Nanobody mutations against trans-L-3-hydroxyproline dehydratase

The target is trans-L-3-hydroxyproline dehydratase: MGASQEATQRQAAAPKHAPVRCCSASEETLSCGSHHRPDVIVDVLGFGKIKVDIGYGGAFYAYVSANKFGLDVCSSKTRDLVDAASAVTEAVKAQVKLHHPDSEDLAFLYGTILTDGNDAFSEEPTANICVFADAQVDRSPTGSGVTGRIALQYHKGLIQLNQTRTFKSGTTDSLFTGKAVKETICGDFKAVTVEVSGQAYYTGTAHFVFENEDMLKNGFFLK

The starting nanobody, numbered sequentially along its chain: EVQLVESGGGVVQPGGSLRLSCAASGFTISDAWMYWYRQAAGIERELIASIYRGGSTNYVDSVKGRFTISRDNSENTMYLQMNSLRAEDTGLYYCTARVFESDGYYTLGGAQYWGQGTLVTVSS

Folding the sequences together gives this model.
């Protein structure tokens, strides 16, 4: 796909978007994911320098293991998880400049996804909690978050093409799967087309359109 | 004015115990992230334990199982119970806090404050 890759992504819904389904697999959704800025160092007031990854899968997220804060995405108190994620969002917004090839209005951090740190492939689900920039917690693993995280894992060589990974919400135990199906280009960034499927949460499908526009000179993050 | 005052440091033999205290004034400790850092001679400060606003705690591996961070909100005081002390635990122990301006749904800045430190010497 030359100047753009247009993929209408169906984002699997949070549990409340599954009208009549309880146990069936949801529809597959294809979208373009990019690792965008792996291994970014930010200064989180009170903790010092923390390494985060910034990924894009329809929205920008910061990704960091909750264990950097001594927290567990499945068992720690929600208040403490939200505080930690919000502190990361604050640090990234202040210290990292984002670019979106299509629009400056899309060049903002949607939130922080705290993970269990299990980025290398495993048959066991990897857990996460997505805390949006307004401190709201997603009840699902967040489809655009799964897309960006798969792109990061692929970029780091931690998963292969067509290798399906299971993602779990730390708050609800709801499950999505993610799979990088092919390499592609998003602007000037290497990217992957990611297939995301949900279980028991099927009504919130969305098609994401991600166009590979002719970006400015480099199509990269500025410091 | 925010102040953090550490106490309880001293000299102890390996295997011994100490309890450090950090008395806070100028803010409510349950509204802050509270931490213990330590600094051995010639080494950068390291975070060793933290307690969050919700009460969750975190420890570095080298002290996990031996040290316990806690707080008493009625006394506005944080503690570090140090058991099974080793020679490598020798150093200057700092109480520090990040004080937030808002509740747990928004992080609207804030500042980090440091105490003066209290010396712990573990000698054989």
């Amino acid at each position: 796909m030359g100047a753009s890759q247009e993929a209408t992504q169906r984002q699997a819904a949070a549990p409340k978007h599954a009208p009549v389904r309880c146990c069936s697999a949801s529809e597959e959704t294809l979208s373009c994911g990019s690792h965008h800025r792996p291994d970014v160092i930010v200064d989180v007031l009170g903790f010092g320098k923390i390494k985060v990854d910034i990924g894009y899968g329809g929205a920008f997220y910061a990704y960091v293991s909750a264990n950097k804060f001594g927290l567990d995405v499945c068992s720690s108190k929600t208040r403490d998880l939200v505080d930690a994620a919000s502190a990361v969002t604050e640090a990234v917004k202040a210290q990292v400049k984002l670019h979106h090839p299509d629009s400056e209005d899309l060049a903002f951090l949607y939130g922080t996804i705290l993970t269990d740190g299990n980025d290398a492939f495993s048959e066991e689900p990897t857990a996460n909690i997505c805390v949006f920039a307004d401190a709201q917690v997603d009840r699902s693993p967040t489809g655009s978050g799964v897309t960006g995280r798969i792109a990061l894992q692929y970029h780091k060589g931690l998963i292969q093409l067509n290798q399906t990974r299971t993602f779990k919400s730390g708050t609800t135990d709801s499950l999505f799967t993610g799979k990088a199906v092919k390499e592609t280009i998003c602007g000037d960034f290497k990217a992957v087309t990611v297939e995301v499927s949900g279980q028991a949460y099927y009504t919130g499908t969305a098609h994401f359109v991600f166009e590979n526009e002719d970006m400015l000179k480099n199509g990269f993050f500025l410091k | 004015e925010v102040q953090l005052v550490e106490s309880g440091g001293g000299v102890v033999q390996p295997g011994g115990s100490l309890r450090l205290s950090c008395a806070a004034s100028g803010f409510t400790i349950s509204d802050a992230w509270m931490y213990w850092y330590r600094q051995a001679a010639g080494i950068e400060r390291e975070l060793i334990a933290s307690i969050y606003r919700g009460g969750s705690t975190n420890y570095v591996d080298s002290v996990k199982g031996r040290f316990t961070i806690s707080r008493d909100n009625s006394e506005n005081t944080m503690y570090l119970q140090m058991n099974s002390l080793r020679a490598e635990d020798t150093g200057l122990y700092y109480c520090t806090a990040r004080v937030f301006e808002s509740d747990g749904y928004y992080t609207l800045g804030g500042a980090q404050y440091w105490g003066q430190g209290t010396l712990v010497t573990v000698s054989s």

All structures and binding outcomes here are computed predictions, and none comes from an experiment.

The first design is W33V/L108I. In CDR1, W33 packs against target F47, D83, A84 and A87, while L108 in CDR3 only grazes target E90. The binder ends up with better predicted binding. V33 keeps just the D83 contact, and I108 reaches target A135. Binder R98 gains hydrogen bonds to target S86 and the D83 backbone and packs against A87, though binder Y52 stops packing against target F69. Removing the bulky indole may make room for R98, but neither mutation is isolated. This design becomes the reference.

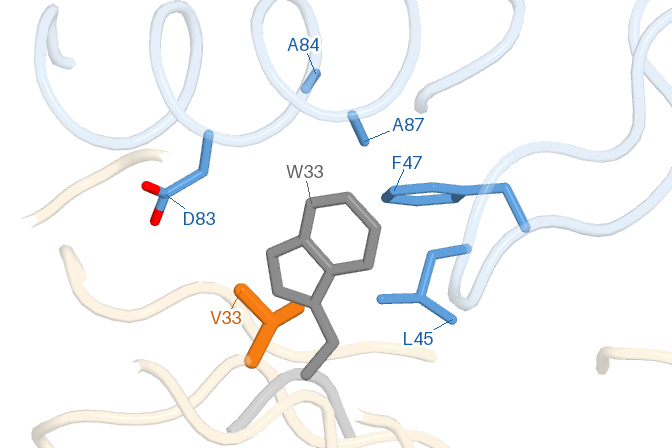
W33V beside target L45, F47, D83, A84 and A87, with the old side chain gray, the new one orange and target residues blue. Each close-up shows one of several predicted models, with close polar atoms joined by dashes; the text goes by what most predictions agree on, which may be fewer bonds.

S56N changes a CDR2 serine that sits against target D80 and hydrogen bonds to it through both backbone and side chain. The prediction classes it as strongly affinity-reducing. No reliable pose emerges, and a plausible reason is that the longer amide cannot reproduce serine's close fit to the carboxylate.

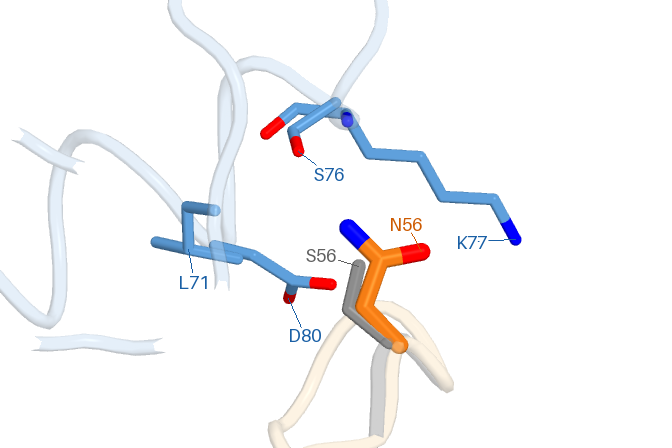
S56N laid onto the reference pose, with target L71, S76, K77 and D80.

Y35L replaces a CDR1 tyrosine that rests on target G46 and F47. With it, the binder is predicted to rank far below the reference. L35 touches the same residues, but binder R98 loses its bond to target S86 and binder I108 leaves target A135. A flat ring may suit this surface better than a branched side chain.

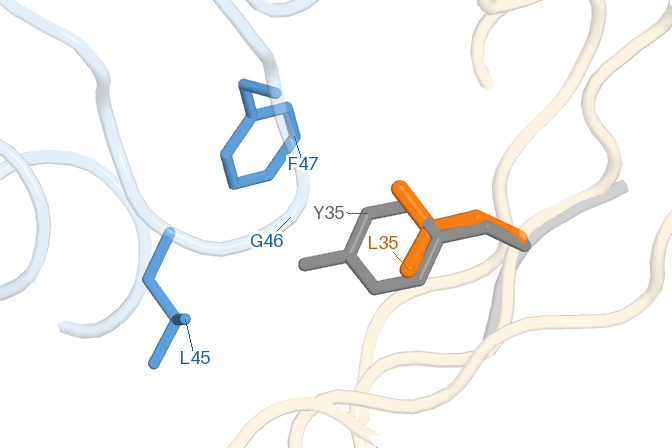
Y35L beside target L45, G46 and F47.

V33W/T107G/I108A alters V33, which packs against target D83, T107, which brushes it, and I108, which contacts target A135. In the calculation, the combination appears to compromise binding severely. The binder cannot be placed with confidence, so contacts offer no explanation and no single mutation can be blamed.

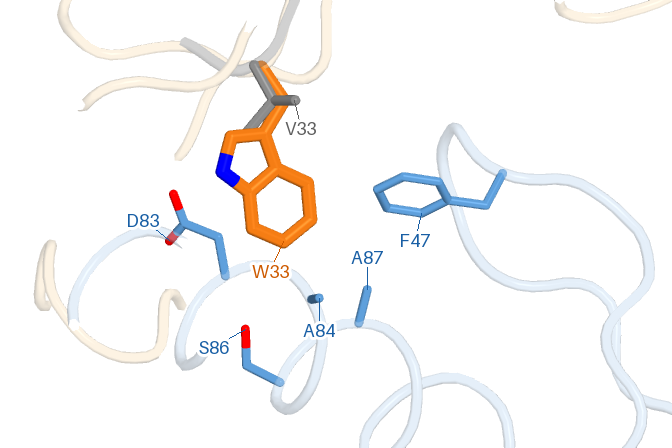
V33W laid onto the reference pose, with target F47, D83, A84, S86 and A87.

S102G removes a CDR3 side chain that has no lasting contact with the target. The binder ends up binding better in the model. G102 makes no steady contact either, so the gain is unexplained, although glycine might let the loop adopt a more favorable shape. S102G joins the reference.

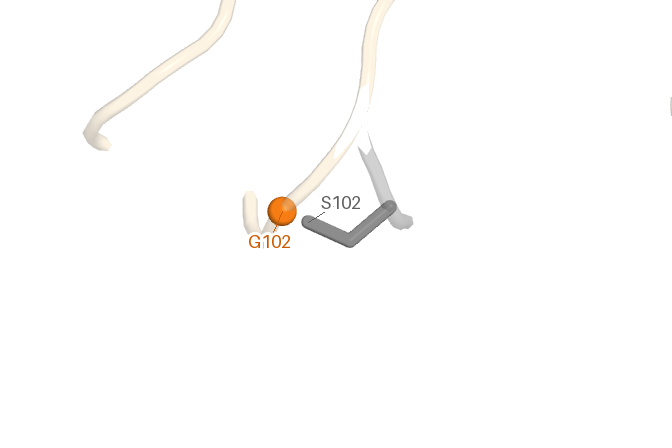
S102G, with no target residue near enough to draw.

In V33L/N58S/T107S, the outgoing V33 touches target D83, N58 in CDR2 lies against target F69 and G70, and T107 has no stable partner. This set is classed as affinity-enhancing by the prediction. L33 reaches target F47 as well as D83, S58 only skims its neighbors, and S107 hydrogen bonds to target R79 and D83. Binder R98 trades its contacts with the target D83 backbone and A87 for a salt bridge to E90, and the backbone of binder Y105 bonds to target R79. Leucine's extra reach and the new polar network may both contribute. All three mutations enter the reference.

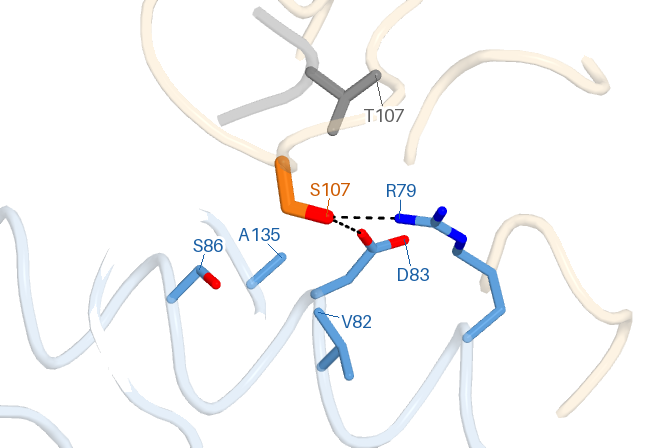
T107S, with the earlier binder laid onto the new pose, among target R79, V82, D83, S86 and A135.

G55N/T57I/G104A changes residues that lightly touch target D80, G70 and R79, respectively. With these mutations, the binder is expected to rank well below the reference. N55 and I57 remain marginal and A104 has no steady contact, while hydrogen bonds from binder S107 to target R79 and from binder Q112 to the target G46 backbone disappear. Replacing two glycines may strain the loops, though T57I could also matter.

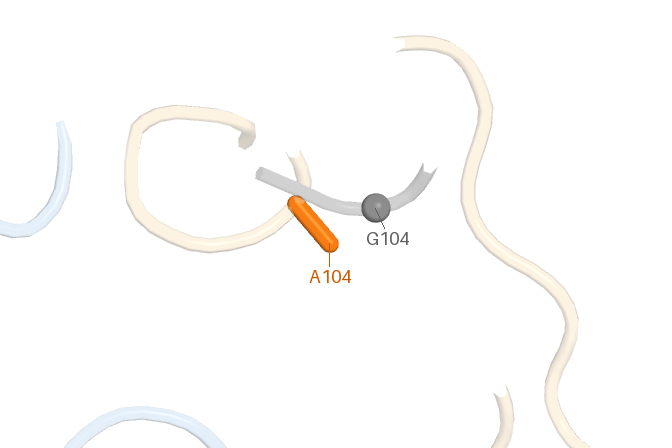
G104A, with no target residue close enough to show.

R53Q/S107R acts on two partners of target R79 and D83. Binder R53 forms a salt bridge with D83 and lies against R79 despite their like charges, and S107 hydrogen bonds to both. As modelled, the pair appears to weaken binding greatly, and no dependable pose is found. Glutamine cannot keep the salt bridge, and arginine at 107 probably brings too much bulk and positive charge beside R79.

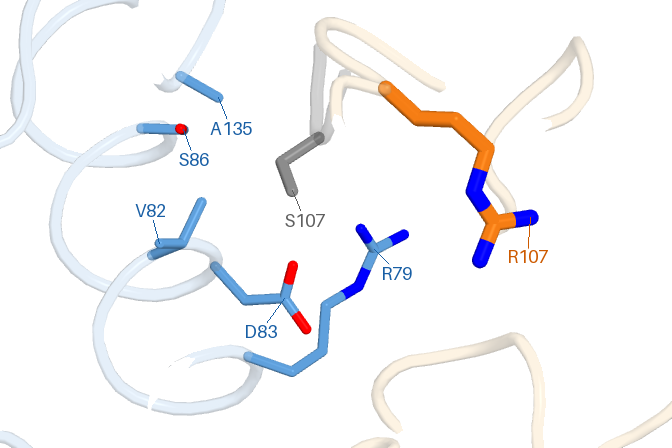
S107R with target R79, V82, D83, S86 and A135.

L33W/S58N/G109S replaces L33, which packs against target F47 and D83, S58, which grazes target F69 and G70, and G109, whose backbone bonds to target E90. Predicted binding ends up much worse. The pose shifts, with W33 adding target G46, N58 touching G70, and S109 losing the E90 bond. New hydrogen bonds form to target G46 and D80, but binder Y35 stops packing against G46 and F47, and framework Y37 loses its bond to the G46 backbone. Tryptophan may be displacing its neighbors.

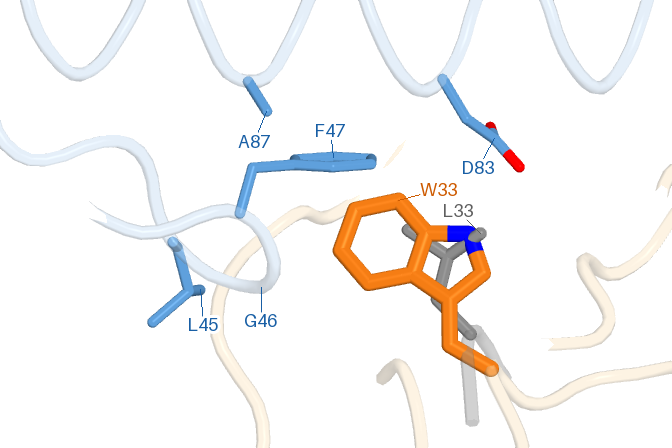
L33W beside target L45, G46, F47, D83 and A87.

G104Y puts a ring on a CDR3 glycine that only brushes target R79. With it, the binder is predicted to rank below the reference. Y104 makes the same faint contact, so contacts do not explain the drop. The loop may prefer glycine here, which would also fit the design containing G104A.

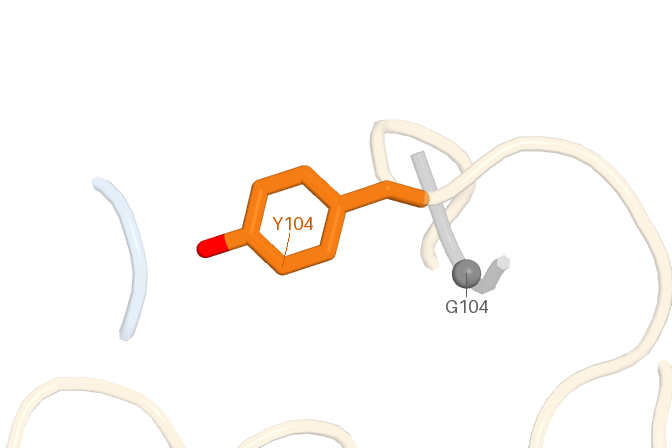
G104Y, with no target residue within drawing range.

L33W/G109S again changes the leucine on target F47 and D83 and the glycine bonded to target E90, this time keeping S58. By the calculation, it appears to compromise binding heavily. The pose shifts, W33 adds target G46, and S109 gives up E90. Binder I108 gains target S86 and A87, but binder Y35 and L47 come off target F47, and Y37 loses its bond to G46. S58N is therefore not needed for a large loss, although these two mutations remain unseparated.

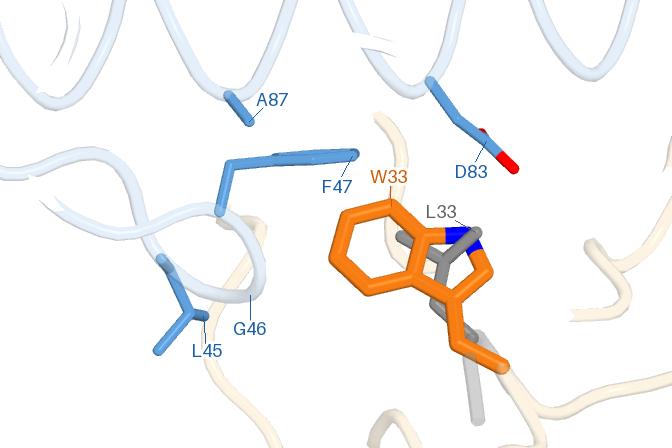
L33W among target L45, G46, F47, D83 and A87.

I108A shortens a side chain that lies against target E90 in the current reference. The binder ends up with about the same predicted binding. A108 hardly reaches E90, suggesting that this packing contributes little. The reference keeps I108.

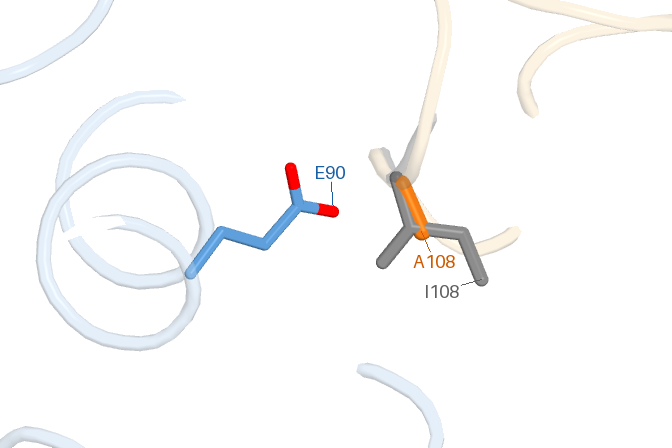
I108A beside target E90.

G54Y changes a CDR2 glycine whose backbone bonds to target K77 and D80. Its computed classification is affinity-neutral. Y54 keeps the D80 bond and packs against target K77, R79 and D80, but the K77 bond is lost, as is the packing of binder R53 against R79. Gains and losses may cancel, and the reference keeps G54.

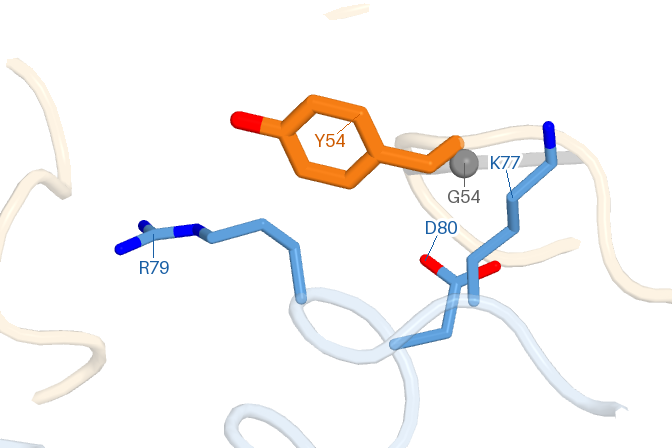
G54Y with target K77, R79 and D80.

Y52L/G54S/S107T alters that glycine again, along with S107, bonded to target R79 and D83, and Y52, which packs against target F47, L71 and D80 and bonds to the F69 backbone. With this set, the binder is expected to fall far below the reference. No trustworthy pose results. Since position 54 tolerates even tyrosine, losing the Y52 ring and hydroxyl or adding a methyl at 107 seems the likelier cause.

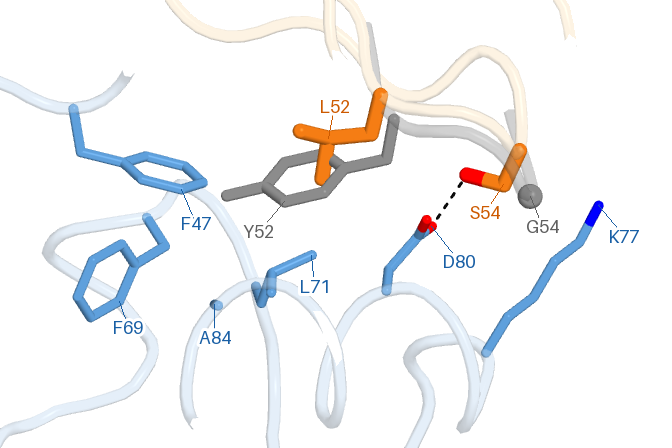
Y52L and G54S with target F47, F69, L71, K77, D80 and A84.

S56H replaces the serine whose backbone and hydroxyl both bond to target D80. In the prediction, it appears to weaken binding sharply. H56 leaves D80, bonding instead to the target G70 backbone and packing against G70 and L71. Together with S56N, this suggests that a larger polar residue cannot substitute for serine's grip on D80.

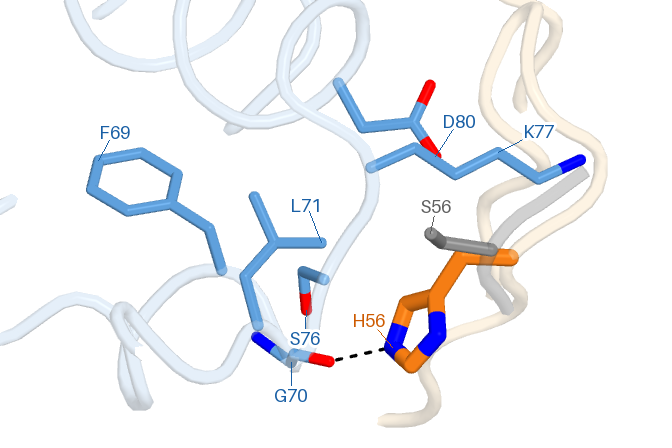
S56H with target F69, G70, L71, S76, K77 and D80.

I29V/I108A/G109S changes I29, a CDR1 residue without steady target contact, and two partners of target E90, the I108 side chain and the G109 backbone. The binder ends up with worse predicted binding. V29 still has no partner and A108 packs against E90, but S109 loses its bond. Binder Y105 and S107 also lose their bonds to target R79, and S107 its bond to D83. Because I108A alone is neutral, G109S is the main suspect, though I29V is not excluded.

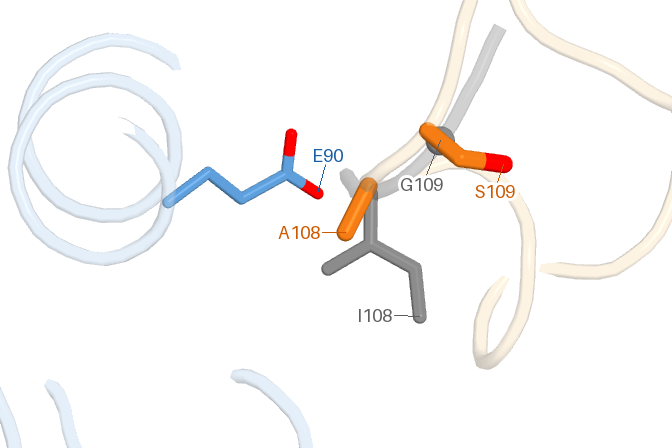
I108A and G109S beside target E90.

The best design overall is W33L/N58S/S102G/T107S/L108I relative to the start. It has a confidently modelled interface and is predicted to bind far better than the starting nanobody.

Its sequence is: EVQLVESGGGVVQPGGSLRLSCAASGFTISDALMYWYRQAAGIERELIASIYRGGSTSYVDSVKGRFTISRDNSENTMYLQMNSLRAEDTGLYYCTARVFEGDGYYSIGGAQYWGQGTLVTVSS

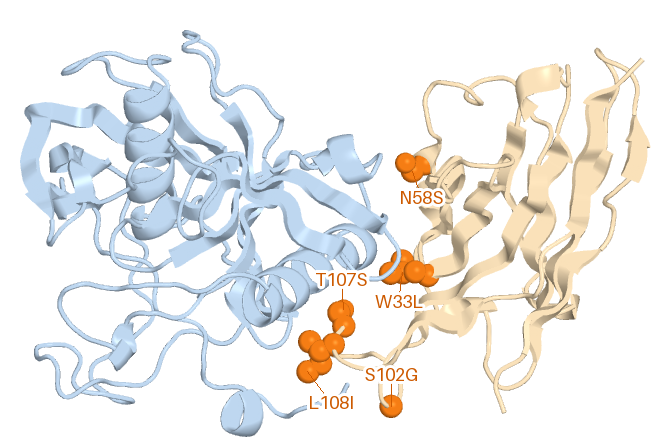
The final complex, with the target pale blue, the binder pale orange and side chains that differ from the start as orange spheres.

The predictions favor a binder that covers target L45, G46 and F47 while hydrogen bonding to the charged helix bearing R79, D80, D83 and E90. Around target F47, they favor a medium aliphatic residue at binder position 33 and tyrosines at 35 and 52, supported by binder L47, with Y37 and Q112 bonding to the target G46 backbone. Along the helix, they favor small serines at 56, for target D80, and at 107, for target R79 and D83. Binder R53 and R98 supply salt bridges to D83 and E90, and the G109 backbone also holds E90.

Glycine is preferred at binder position 102, at 104 and probably at 109, whereas 54 accepts tyrosine and 108 accepts alanine. The predictions disfavor larger residues at 56 and leucine at 35. On the less certain evidence of combined mutations, they also disfavor tryptophan at 33, bulk or positive charge at 107, and giving up Y52 or R53.